# Reshaping a nanobody against YcgZ

A lysine stands out on one helical face of YcgZ, a two-component-system connector protein from Erwiniaceae, with an arginine beside it and methionine and leucine side chains nearby. A nanobody directed at this face was mutated stepwise, each mutant being made from and compared with the best design so far. All structures and effects on binding were computed, and none was measured.

Target sequence: MRNNTAGNPEAVNSSVTRLIMTSTPTQQETLGEIVVEILSAGKTLNRKSLCMSLLARADRASSAEVEQHYQKLIGLLLR

Starting nanobody: QVQLQESGGGLVQAGGSLRLSCAASERTSRILRVGWFRQAPGREREFLAQIVPRIGLGYYAESVKDRTTISRDNAKNTVYLEMNNLNADDTGIYFCAALLPSDNNGGLDFDYWGQGTQVTVSS

Predicted starting complex, target first:
């Protein structure tokens, strides 16, 4: 009788998922939050309102890493 | 509305430097972005650099980035353009321009322009 052992793919995927979840928000996640915020407030959604929201968040940023994240997004919108 | 006034132009020797000022009638921290452009005789207006005065984020045209610096002093409501190693091709009228967040359109094009300041580079 031959004994074979196969790895558990769910265990490997759990480790990868945990590593991904420890990073800062993606650009997509941040923009999605801001879009929902603007629309929920009844404000007009456009490139200017996005930039103004990002500037406000950069002003309140708790770290240089978070501030840089917002500044990169501002740079993309102003190109 | 914002009024913009350029200064610091004039005659400069080739190989020399210029420092232009753009004084704004509005607090620069409330201006979304300020840009510098130039126009040589018989040529189209050329983008040089822009800055977001509130955070100091700058962007430069590739053709001039190695010798150009844009900066701001929000206490003086002024944006500066410095350019080194001037040559005859740098001769032209230099303009500053601004975009305010309060304009009715959602676009990012510059809406307000100064009258310009002449820079002439002699050999």
């Amino acid at each position: 009788m031959r004994n074979n052992t196969a790895g558990n793919p769910e265990a490997v995927n759990s480790s990868v998922t945990r590593l991904i979840m420890t990073s800062t928000p993606t650009q997509q996640e941040t923009l999605g939050e801001i879009v929902v915020e603007i629309l929920s407030a009844g404000k007009t959604l456009n490139r200017k309102s996005l930039c103004m929201s990002l500037l406000a968040r950069a002003d309140r940023a708790s770290s240089a890493e978070v501030e840089q994240h917002y500044q990169k997004l501002i740079g993309l919108l102003l190109r | 509305q914002v009024q913009l006034q350029e200064s610091g132009g004039g005659l400069v020797q080739a190989g020399g430097s210029l420092r232009l000022s753009c004084a704004a009638s509005e607090r620069t921290s409330r201006i979304l972005r300020v840009g510098w452009f130039r126009q040589a005789p018989g040529r189209e207006r050329e983008f040089l650099a822009q800055i977001v005065p509130r955070i100091g984020l700058g962007y430069y045209a590739e053709s001039v980035k190695d010798r150009t610096t844009i900066s701001r002093d929000n206490a003086k409501n002024t944006v500066y353009l410095e350019m080194n190693n001037l040559n005859a091709d740098d001769t032209g009228i230099y303009f500053c321009a601004a975009l305010l967040p309060s304009d009715n359109n959602g676009g990012l094009d510059f809406d307000y322009w100064g009258q310009g300041t002449q820079v002439t580079v002699s050999s």

Numbering runs sequentially along each chain and follows no antibody convention. Mutations always refer to the nanobody.

At the start, the nanobody's CDR3 loop lay against target Arg47, Lys48, Met52 and Leu78. CDR2 reached target Leu55, Asp59 and Gln71, while nanobody Arg33 and Gln50 hydrogen-bonded to the backbone of target Leu78.

## p.Leu32Ser + p.Asp103Ser + p.Asn105Ile

This mutant was predicted to be harmful. Leu32 in CDR1 had grazed target Lys48, Cys51, Met52 and Leu55, and the backbones of Asp103 and Asn105 in CDR3 had hydrogen-bonded to that lysine. No reliable binding arrangement emerged. Serine at 32 may have suited the largely nonpolar patch poorly, but the mutations could not be separated.

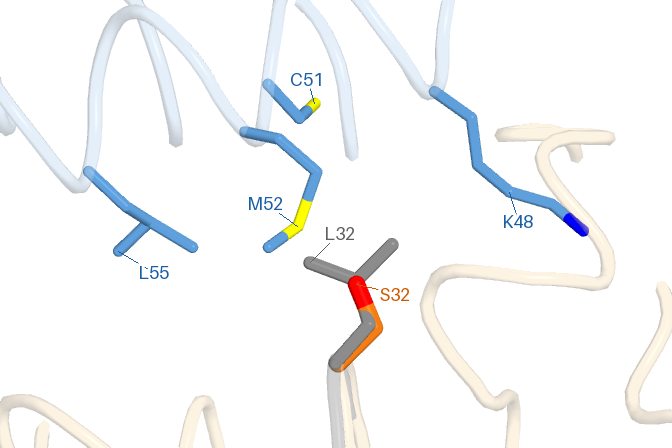
The p.Leu32Ser mutation on the earlier pose near target Lys48, Cys51, Met52 and Leu55, with the old side chain gray, the new one orange and target residues blue. These views use one predicted model apiece and draw its polar contacts as dashes; only those that persist from model to model count as bonds in the text.

## p.Arg54Val + p.Pro101Gly + p.Leu108Glu

These mutations were predicted to be very harmful. Arg54 in CDR2 had formed a salt bridge with target Asp59. In CDR3, Pro101 had rested on target Met52, and Leu108 on target Arg47, Lys48 and Leu78. The mutant could not be placed with confidence, perhaps because it removed an ion pair, loosened the loop and put a charge into a nonpolar contact all at once.

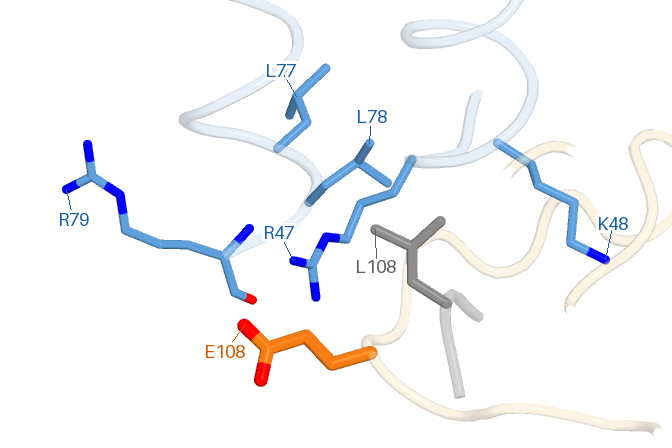
The p.Leu108Glu mutation on the earlier pose, near target Arg47, Lys48 and Leu78.

## p.Val52Thr + p.Gly107Leu

The prediction for this pair was harmful. Val52 in CDR2 had lightly touched target Leu55 and Leu78, and Gly107 in CDR3 had brushed target Lys48. The mutant's placement was uncertain. A hydroxyl among leucines, or bulk in place of a flexible glycine, could have been responsible.

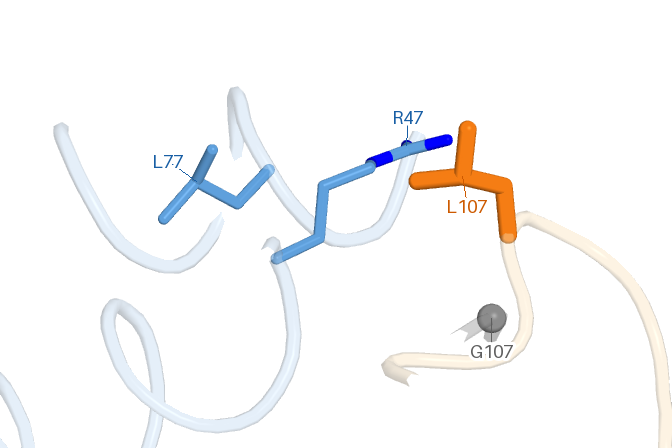
The p.Gly107Leu mutation on the earlier pose, near target Arg47 and Leu77.

## p.Gln50Met + p.Ile55Leu

Together these CDR2 mutations were predicted to be very harmful, and they left no dependable pose. Methionine could not reproduce the hydrogen bond from Gln50 to the target Leu78 backbone. Leucine also branches differently from Ile55, which had fitted against target Leu55 and Gln71.

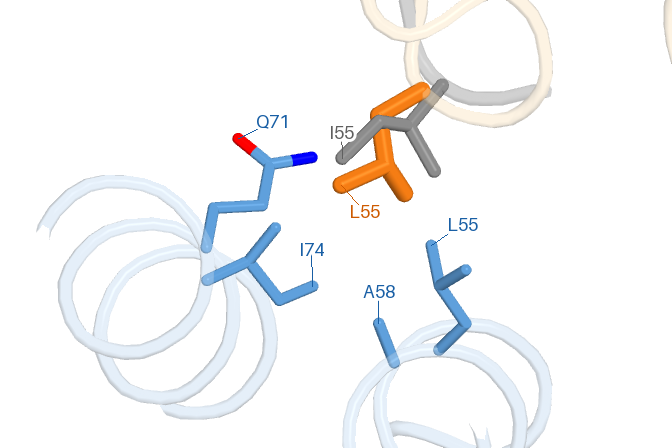
The p.Ile55Leu mutation on the earlier pose, near target Leu55, Gln71 and Ile74.

## p.Pro101Glu

This single mutation was predicted to be helpful and was carried forward. Glu101 kept proline's contact with target Met52 and added a backbone hydrogen bond to target Lys48. Nanobody Leu32 settled onto that lysine, although Asn105 lost its bond there and Ile55 lost its packing on target Gln71. A less constrained loop or a negative charge near the lysine may explain the gain, though no salt bridge appeared.

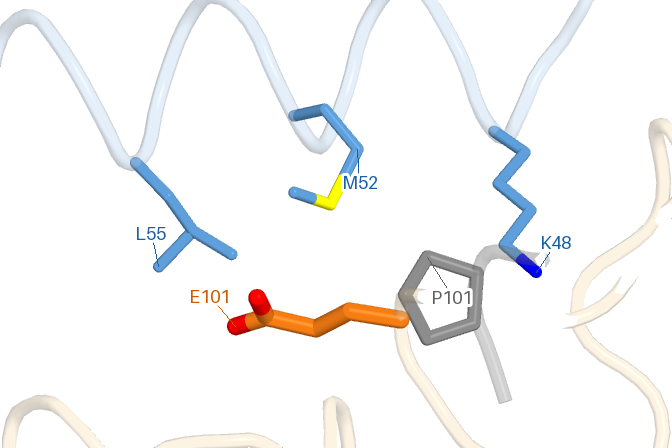
The p.Pro101Glu mutation beside target Lys48, Met52 and Leu55.

## p.Val52Thr + p.Leu108Phe

This combination was predicted to be very harmful. Val52 had skimmed target Leu55, Ile74 and Leu78, while Leu108 had nestled against target Arg47, Lys48, Leu77 and Leu78. No convincing complex formed in the model. The rigid ring may have fitted badly, but threonine at 52 had appeared in an earlier harmful mutant too.

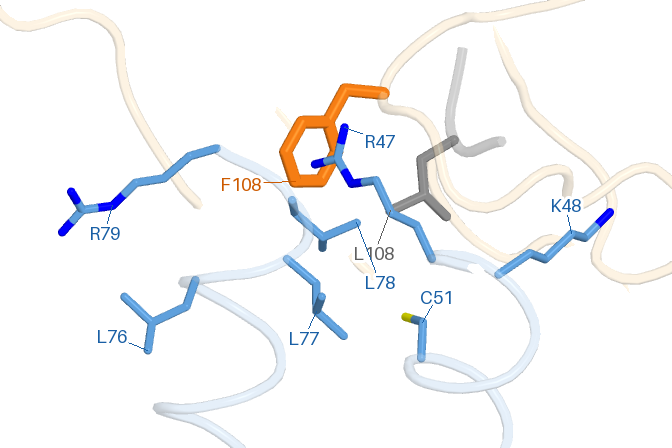
The p.Leu108Phe mutation on the earlier pose, near target Arg47, Lys48, Leu77 and Leu78.

## p.Asn104Asp

The mutation was predicted to be harmless, with no clear gain, and was not kept. Neither side chain at this CDR3 position made lasting contact with the target, which probably explains the indifference to charge.

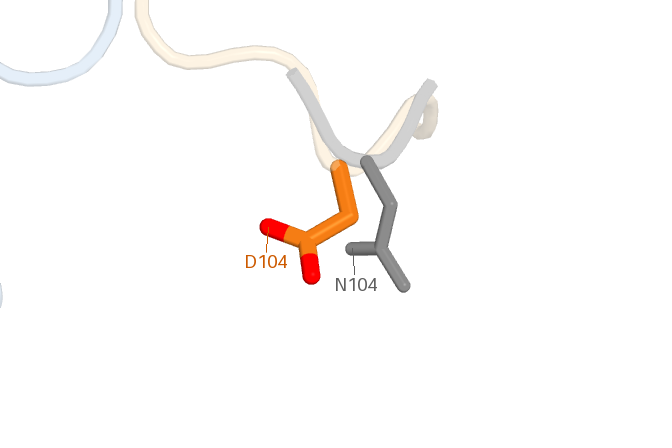
The p.Asn104Asp mutation, with no target residue close enough to draw.

## p.Leu32Ala + p.Ser102Gly + p.Asp103Glu

A very harmful effect was predicted for this mutant. Leu32 had covered target Lys48, Cys51 and Met52. Ser102 had only grazed the lysine, while the Asp103 backbone had bonded to it. The new pose was unreliable. Alanine may have left a gap, and the CDR3 mutations may have unsettled the loop.

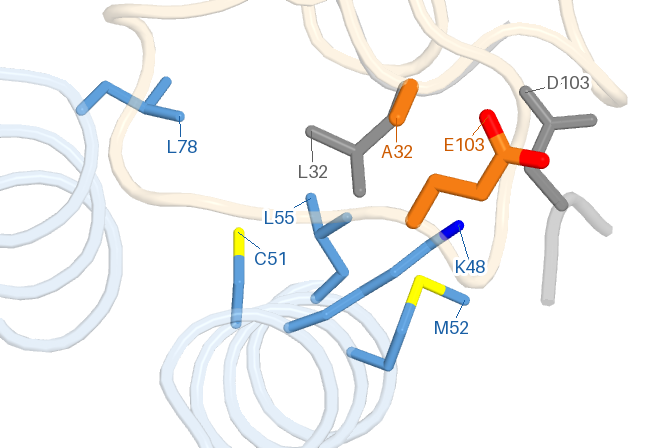
The p.Leu32Ala and p.Asp103Glu mutations on the earlier pose, near target Lys48, Cys51 and Met52.

## p.Arg33Leu + p.Leu108Gly

This pair was predicted to be harmful. In CDR1, Leu33 gave up arginine's hydrogen bond and packing with target Leu78. Gly108 retained none of leucine's contacts, and nanobody Gly106 lost its backbone bond to target Lys48. CDR2 shifted, gaining contact with target Ile74 and Leu78 while releasing Gln71 and Gly75, but this apparently did not compensate.

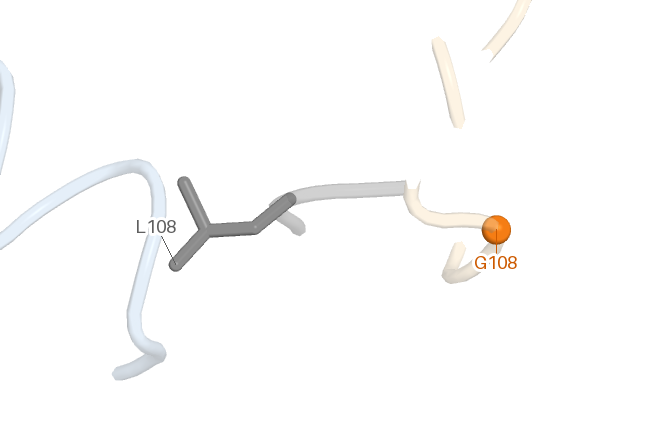
The p.Leu108Gly mutation with the earlier nanobody laid onto the new pose, and no target residue close enough to draw.

## p.Leu108Met

Methionine here was predicted to be harmless but offered no advantage, so leucine stayed. Met108 still lay against target Arg47 and Lys48, exchanging target Leu77 and Leu78 for Cys51, while nanobody Leu32 slipped off target Met52. A flexible hydrophobic chain of similar size seemed an adequate substitute.

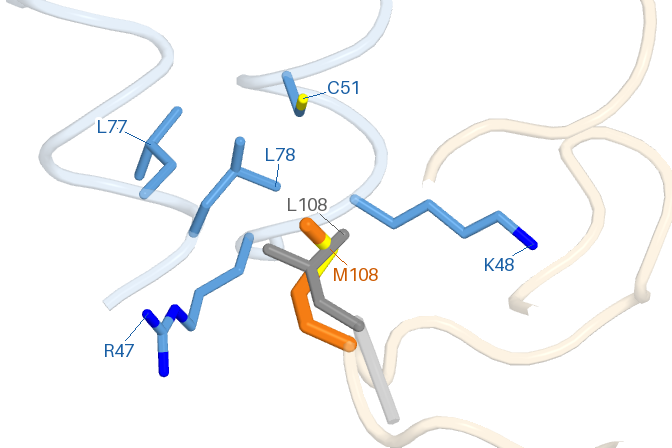
The p.Leu108Met mutation among target Arg47, Lys48, Cys51, Leu77 and Leu78.

## p.Tyr59Val + p.Gly107Tyr

These mutations were predicted to be harmful. Tyr59 in CDR2 had lain over target Gly75, which the shorter valine did not reach. Tyr107 merely brushed target Arg47. Nanobody Leu57 gained contact with target Ile74, but Leu108 lost target Leu78, suggesting a poorer fit overall.

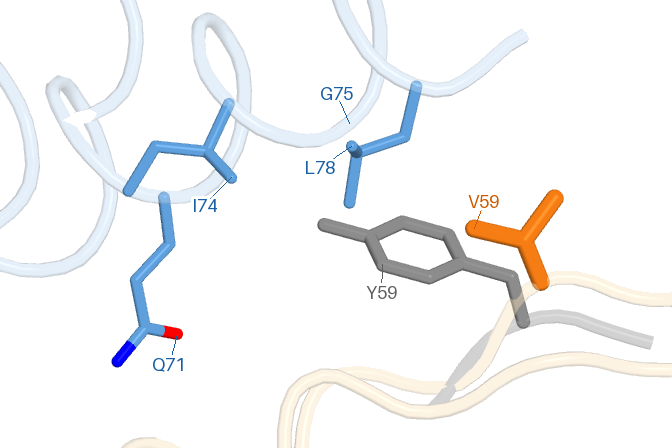
The p.Tyr59Val mutation near target Ile74, Gly75 and Leu78.

## p.Leu32Thr + p.Tyr59Phe + p.Leu108Val

The trio was predicted to be very harmful and yielded no trustworthy pose. It shortened the leucines flanking target Lys48 and removed the hydroxyl from the ring over target Gly75. The β-branched threonine and valine may have lacked the necessary reach.

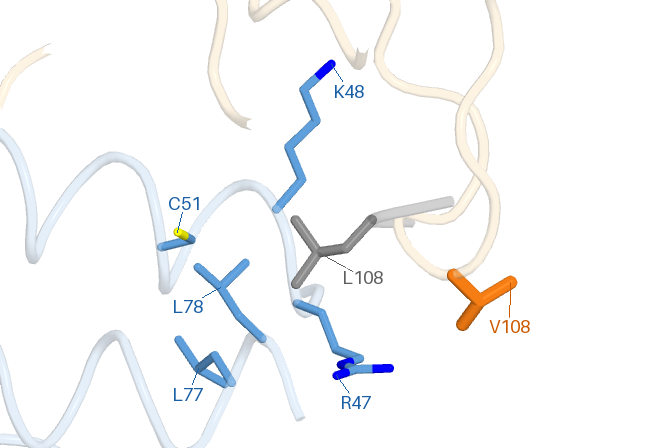
The p.Leu108Val mutation on the earlier pose, near target Arg47, Lys48 and Leu77.

## p.Leu32Phe + p.Glu101Lys

This mutant was predicted to be very harmful. Both original residues had contacted target Lys48 and Met52, and their replacements could not be confidently positioned. Phenylalanine may have crowded the patch, or the new lysine may have been repelled by the target's.

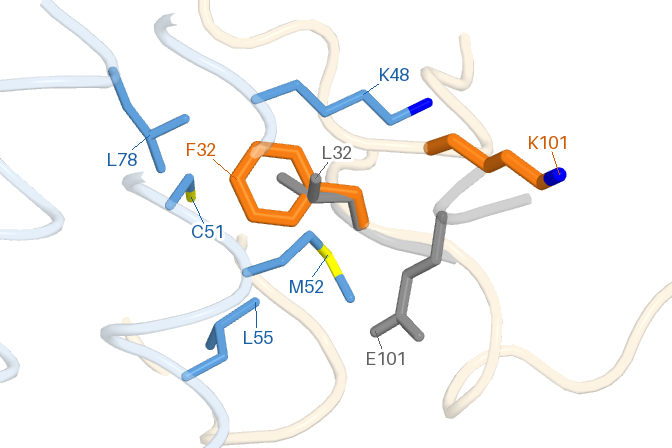
The p.Leu32Phe and p.Glu101Lys mutations on the earlier pose, near target Lys48 and Met52.

## p.Asp103Ser + p.Asn104Asp + p.Gly107Asn

These CDR3 mutations were predicted to be helpful, and all were carried forward. Ser103 preserved the backbone bond to target Lys48, Asp104 grazed that lysine, and Asn107 grazed target Arg47. Nanobody Leu100 lost its bond to the lysine, and Leu108 lost contact with target Leu78, so the contacts did not explain the gain. Since p.Asn104Asp alone had changed little, the other mutations or the combination probably mattered.

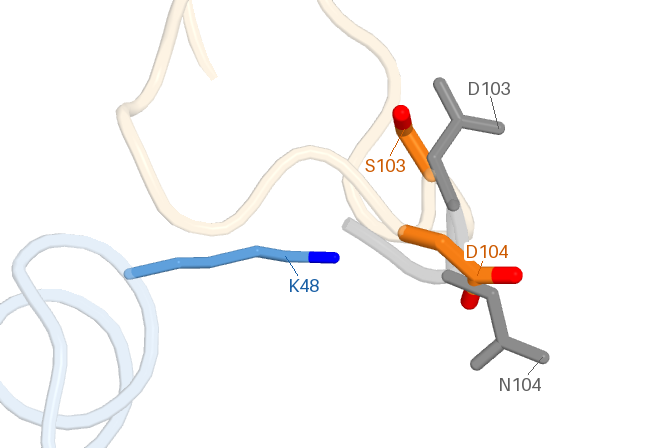
The p.Asp103Ser and p.Asn104Asp mutations beside target Lys48.

## p.Thr28Leu + p.Arg33Leu

This CDR1 pair was predicted to be helpful and was retained. Position 28 had no stable target contact before or after. Leu33 again surrendered arginine's hold on target Leu78. Nanobody Val52 now pressed against target Leu55 and Leu78, and Ile55 against target Ile74, although Leu57 left target Gln71.

Removing arginine may have let CDR2 settle onto the hydrophobic surface, but neither mutation was tested alone. The result also suggested that glycine at 108 had been the liability in p.Arg33Leu + p.Leu108Gly.

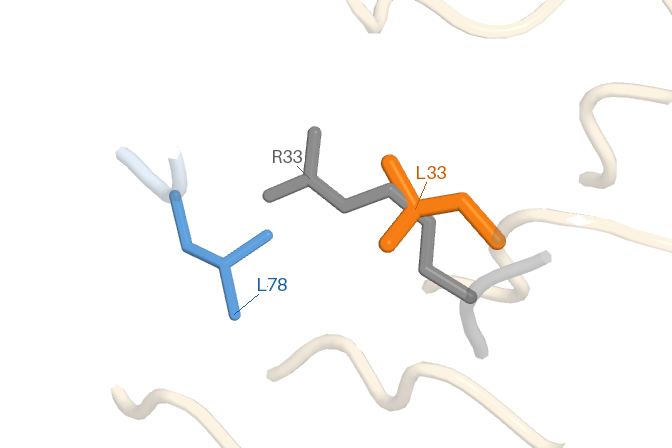
The p.Arg33Leu mutation beside target Leu78.

## p.Gln50Ile + p.Tyr59Asp + p.Asn107Phe

The predicted effect was harmful. Ile50 lost glutamine's light contact with target Leu78 and Arg79, and Asp59 only skimmed those residues where tyrosine had packed. Phe107 spread across target Arg47, Lys48, Cys51 and Leu78, and nanobody Asn105 regained its bond to the lysine. However, Gly106 lost its backbone bonds to target Arg47 and Lys48, and Leu108 left the arginine. The ring may have won its contacts by displacing the loop.

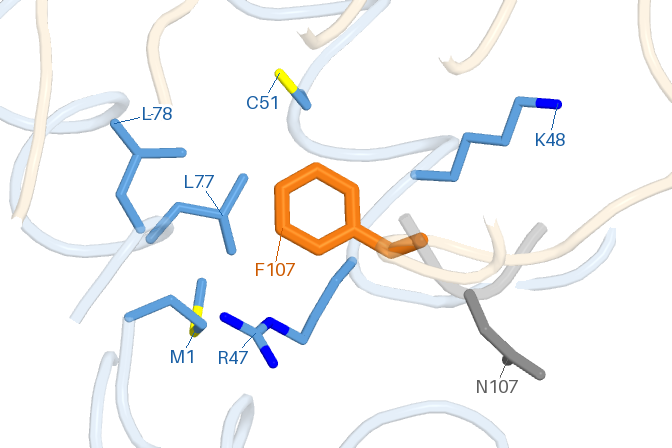
The p.Asn107Phe mutation with the earlier nanobody laid onto the new pose, near target Arg47, Lys48, Cys51 and Leu78.

## p.Glu101Pro + p.Ser103Asp + p.Asn107Gly

Restoring these starting residues was predicted to be very harmful. Pro101 still rested on target Met52, but positions 101 and 103 both lost their backbone bonds to target Lys48, while Leu100 regained its own. Gly107 brushed the lysine instead of target Arg47. The loop apparently held the lysine less well.

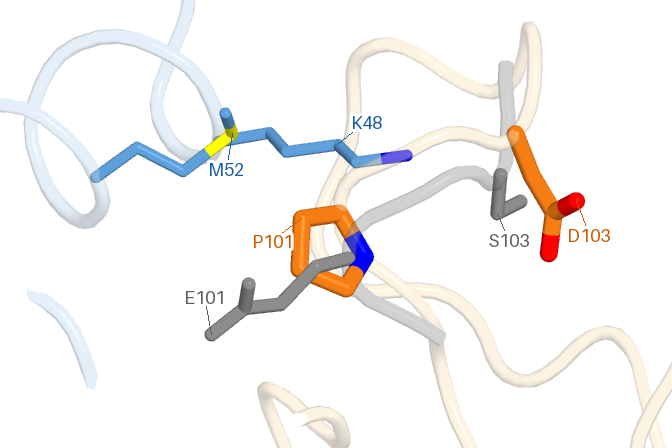
The p.Glu101Pro and p.Ser103Asp mutations near target Lys48 and Met52.

## p.Glu101Pro + p.Asn107Gly

This pair was predicted to be harmful, though less so than the preceding mutant. Pro101 kept both the target Met52 contact and the backbone bond to target Lys48, so that bond alone could not explain glutamate's earlier advantage. Gly107 again brushed the lysine, and Asn105 bonded to it, leaving no obvious cause for the decline. The two mutants differed only at 103, which favored serine over aspartate in this setting.

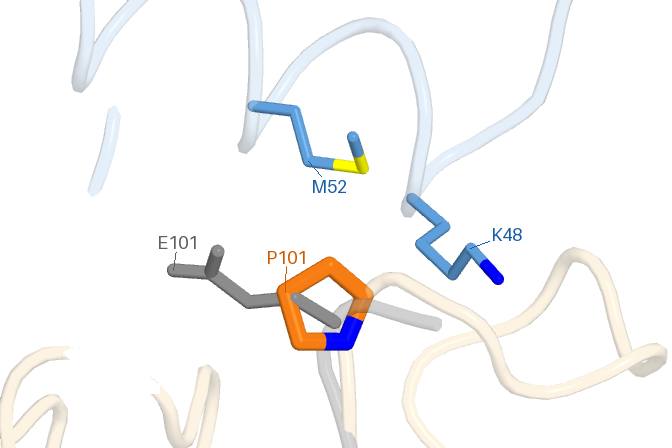
The p.Glu101Pro mutation near target Lys48 and Met52.

## What the predictions favored

The best design carried p.Thr28Leu + p.Arg33Leu + p.Pro101Glu + p.Asp103Ser + p.Asn104Asp + p.Gly107Asn. It was predicted to bind far better than the start, with a confidently modelled interface.

Final nanobody: QVQLQESGGGLVQAGGSLRLSCAASERLSRILLVGWFRQAPGREREFLAQIVPRIGLGYYAESVKDRTTISRDNAKNTVYLEMNNLNADDTGIYFCAALLESSDNGNLDFDYWGQGTQVTVSS

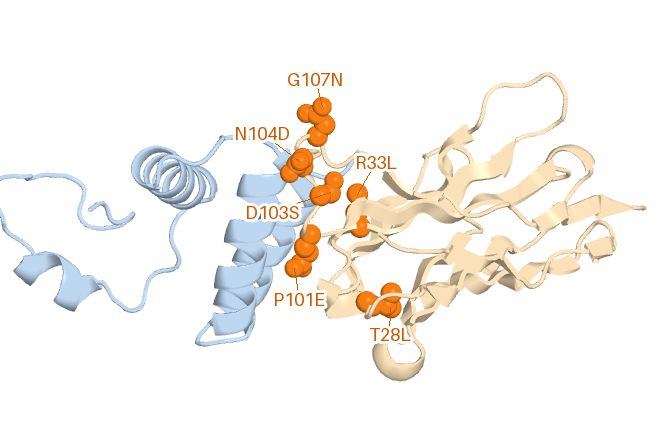
The final complex, with the target pale blue, the nanobody pale orange and side chains that differ from the start as orange spheres.

The predictions favored a CDR3 that held target Lys48 through the backbones of Glu101, Ser103 and Gly106, with Gly106 also bonding to target Arg47. Medium-sized hydrophobic side chains flanked the lysine: Leu32 toward target Cys51 and Met52, and leucine or methionine at 108 toward target Arg47. Nanobody Val52, Ile55 and Leu57 covered the nonpolar patch of target Leu55, Ile74 and Leu78. The aromatic Tyr59 and framework Phe47 lay against target Arg79.

The predictions disfavored mutants with much smaller, polar or aromatic residues at 32 or 108, threonine at 52, bulk at 107, lysine at 101 or a replacement for Tyr59. These warnings came from combined mutations and remained tentative. The better-isolated comparisons favored glutamate over proline at 101 and serine over aspartate at 103.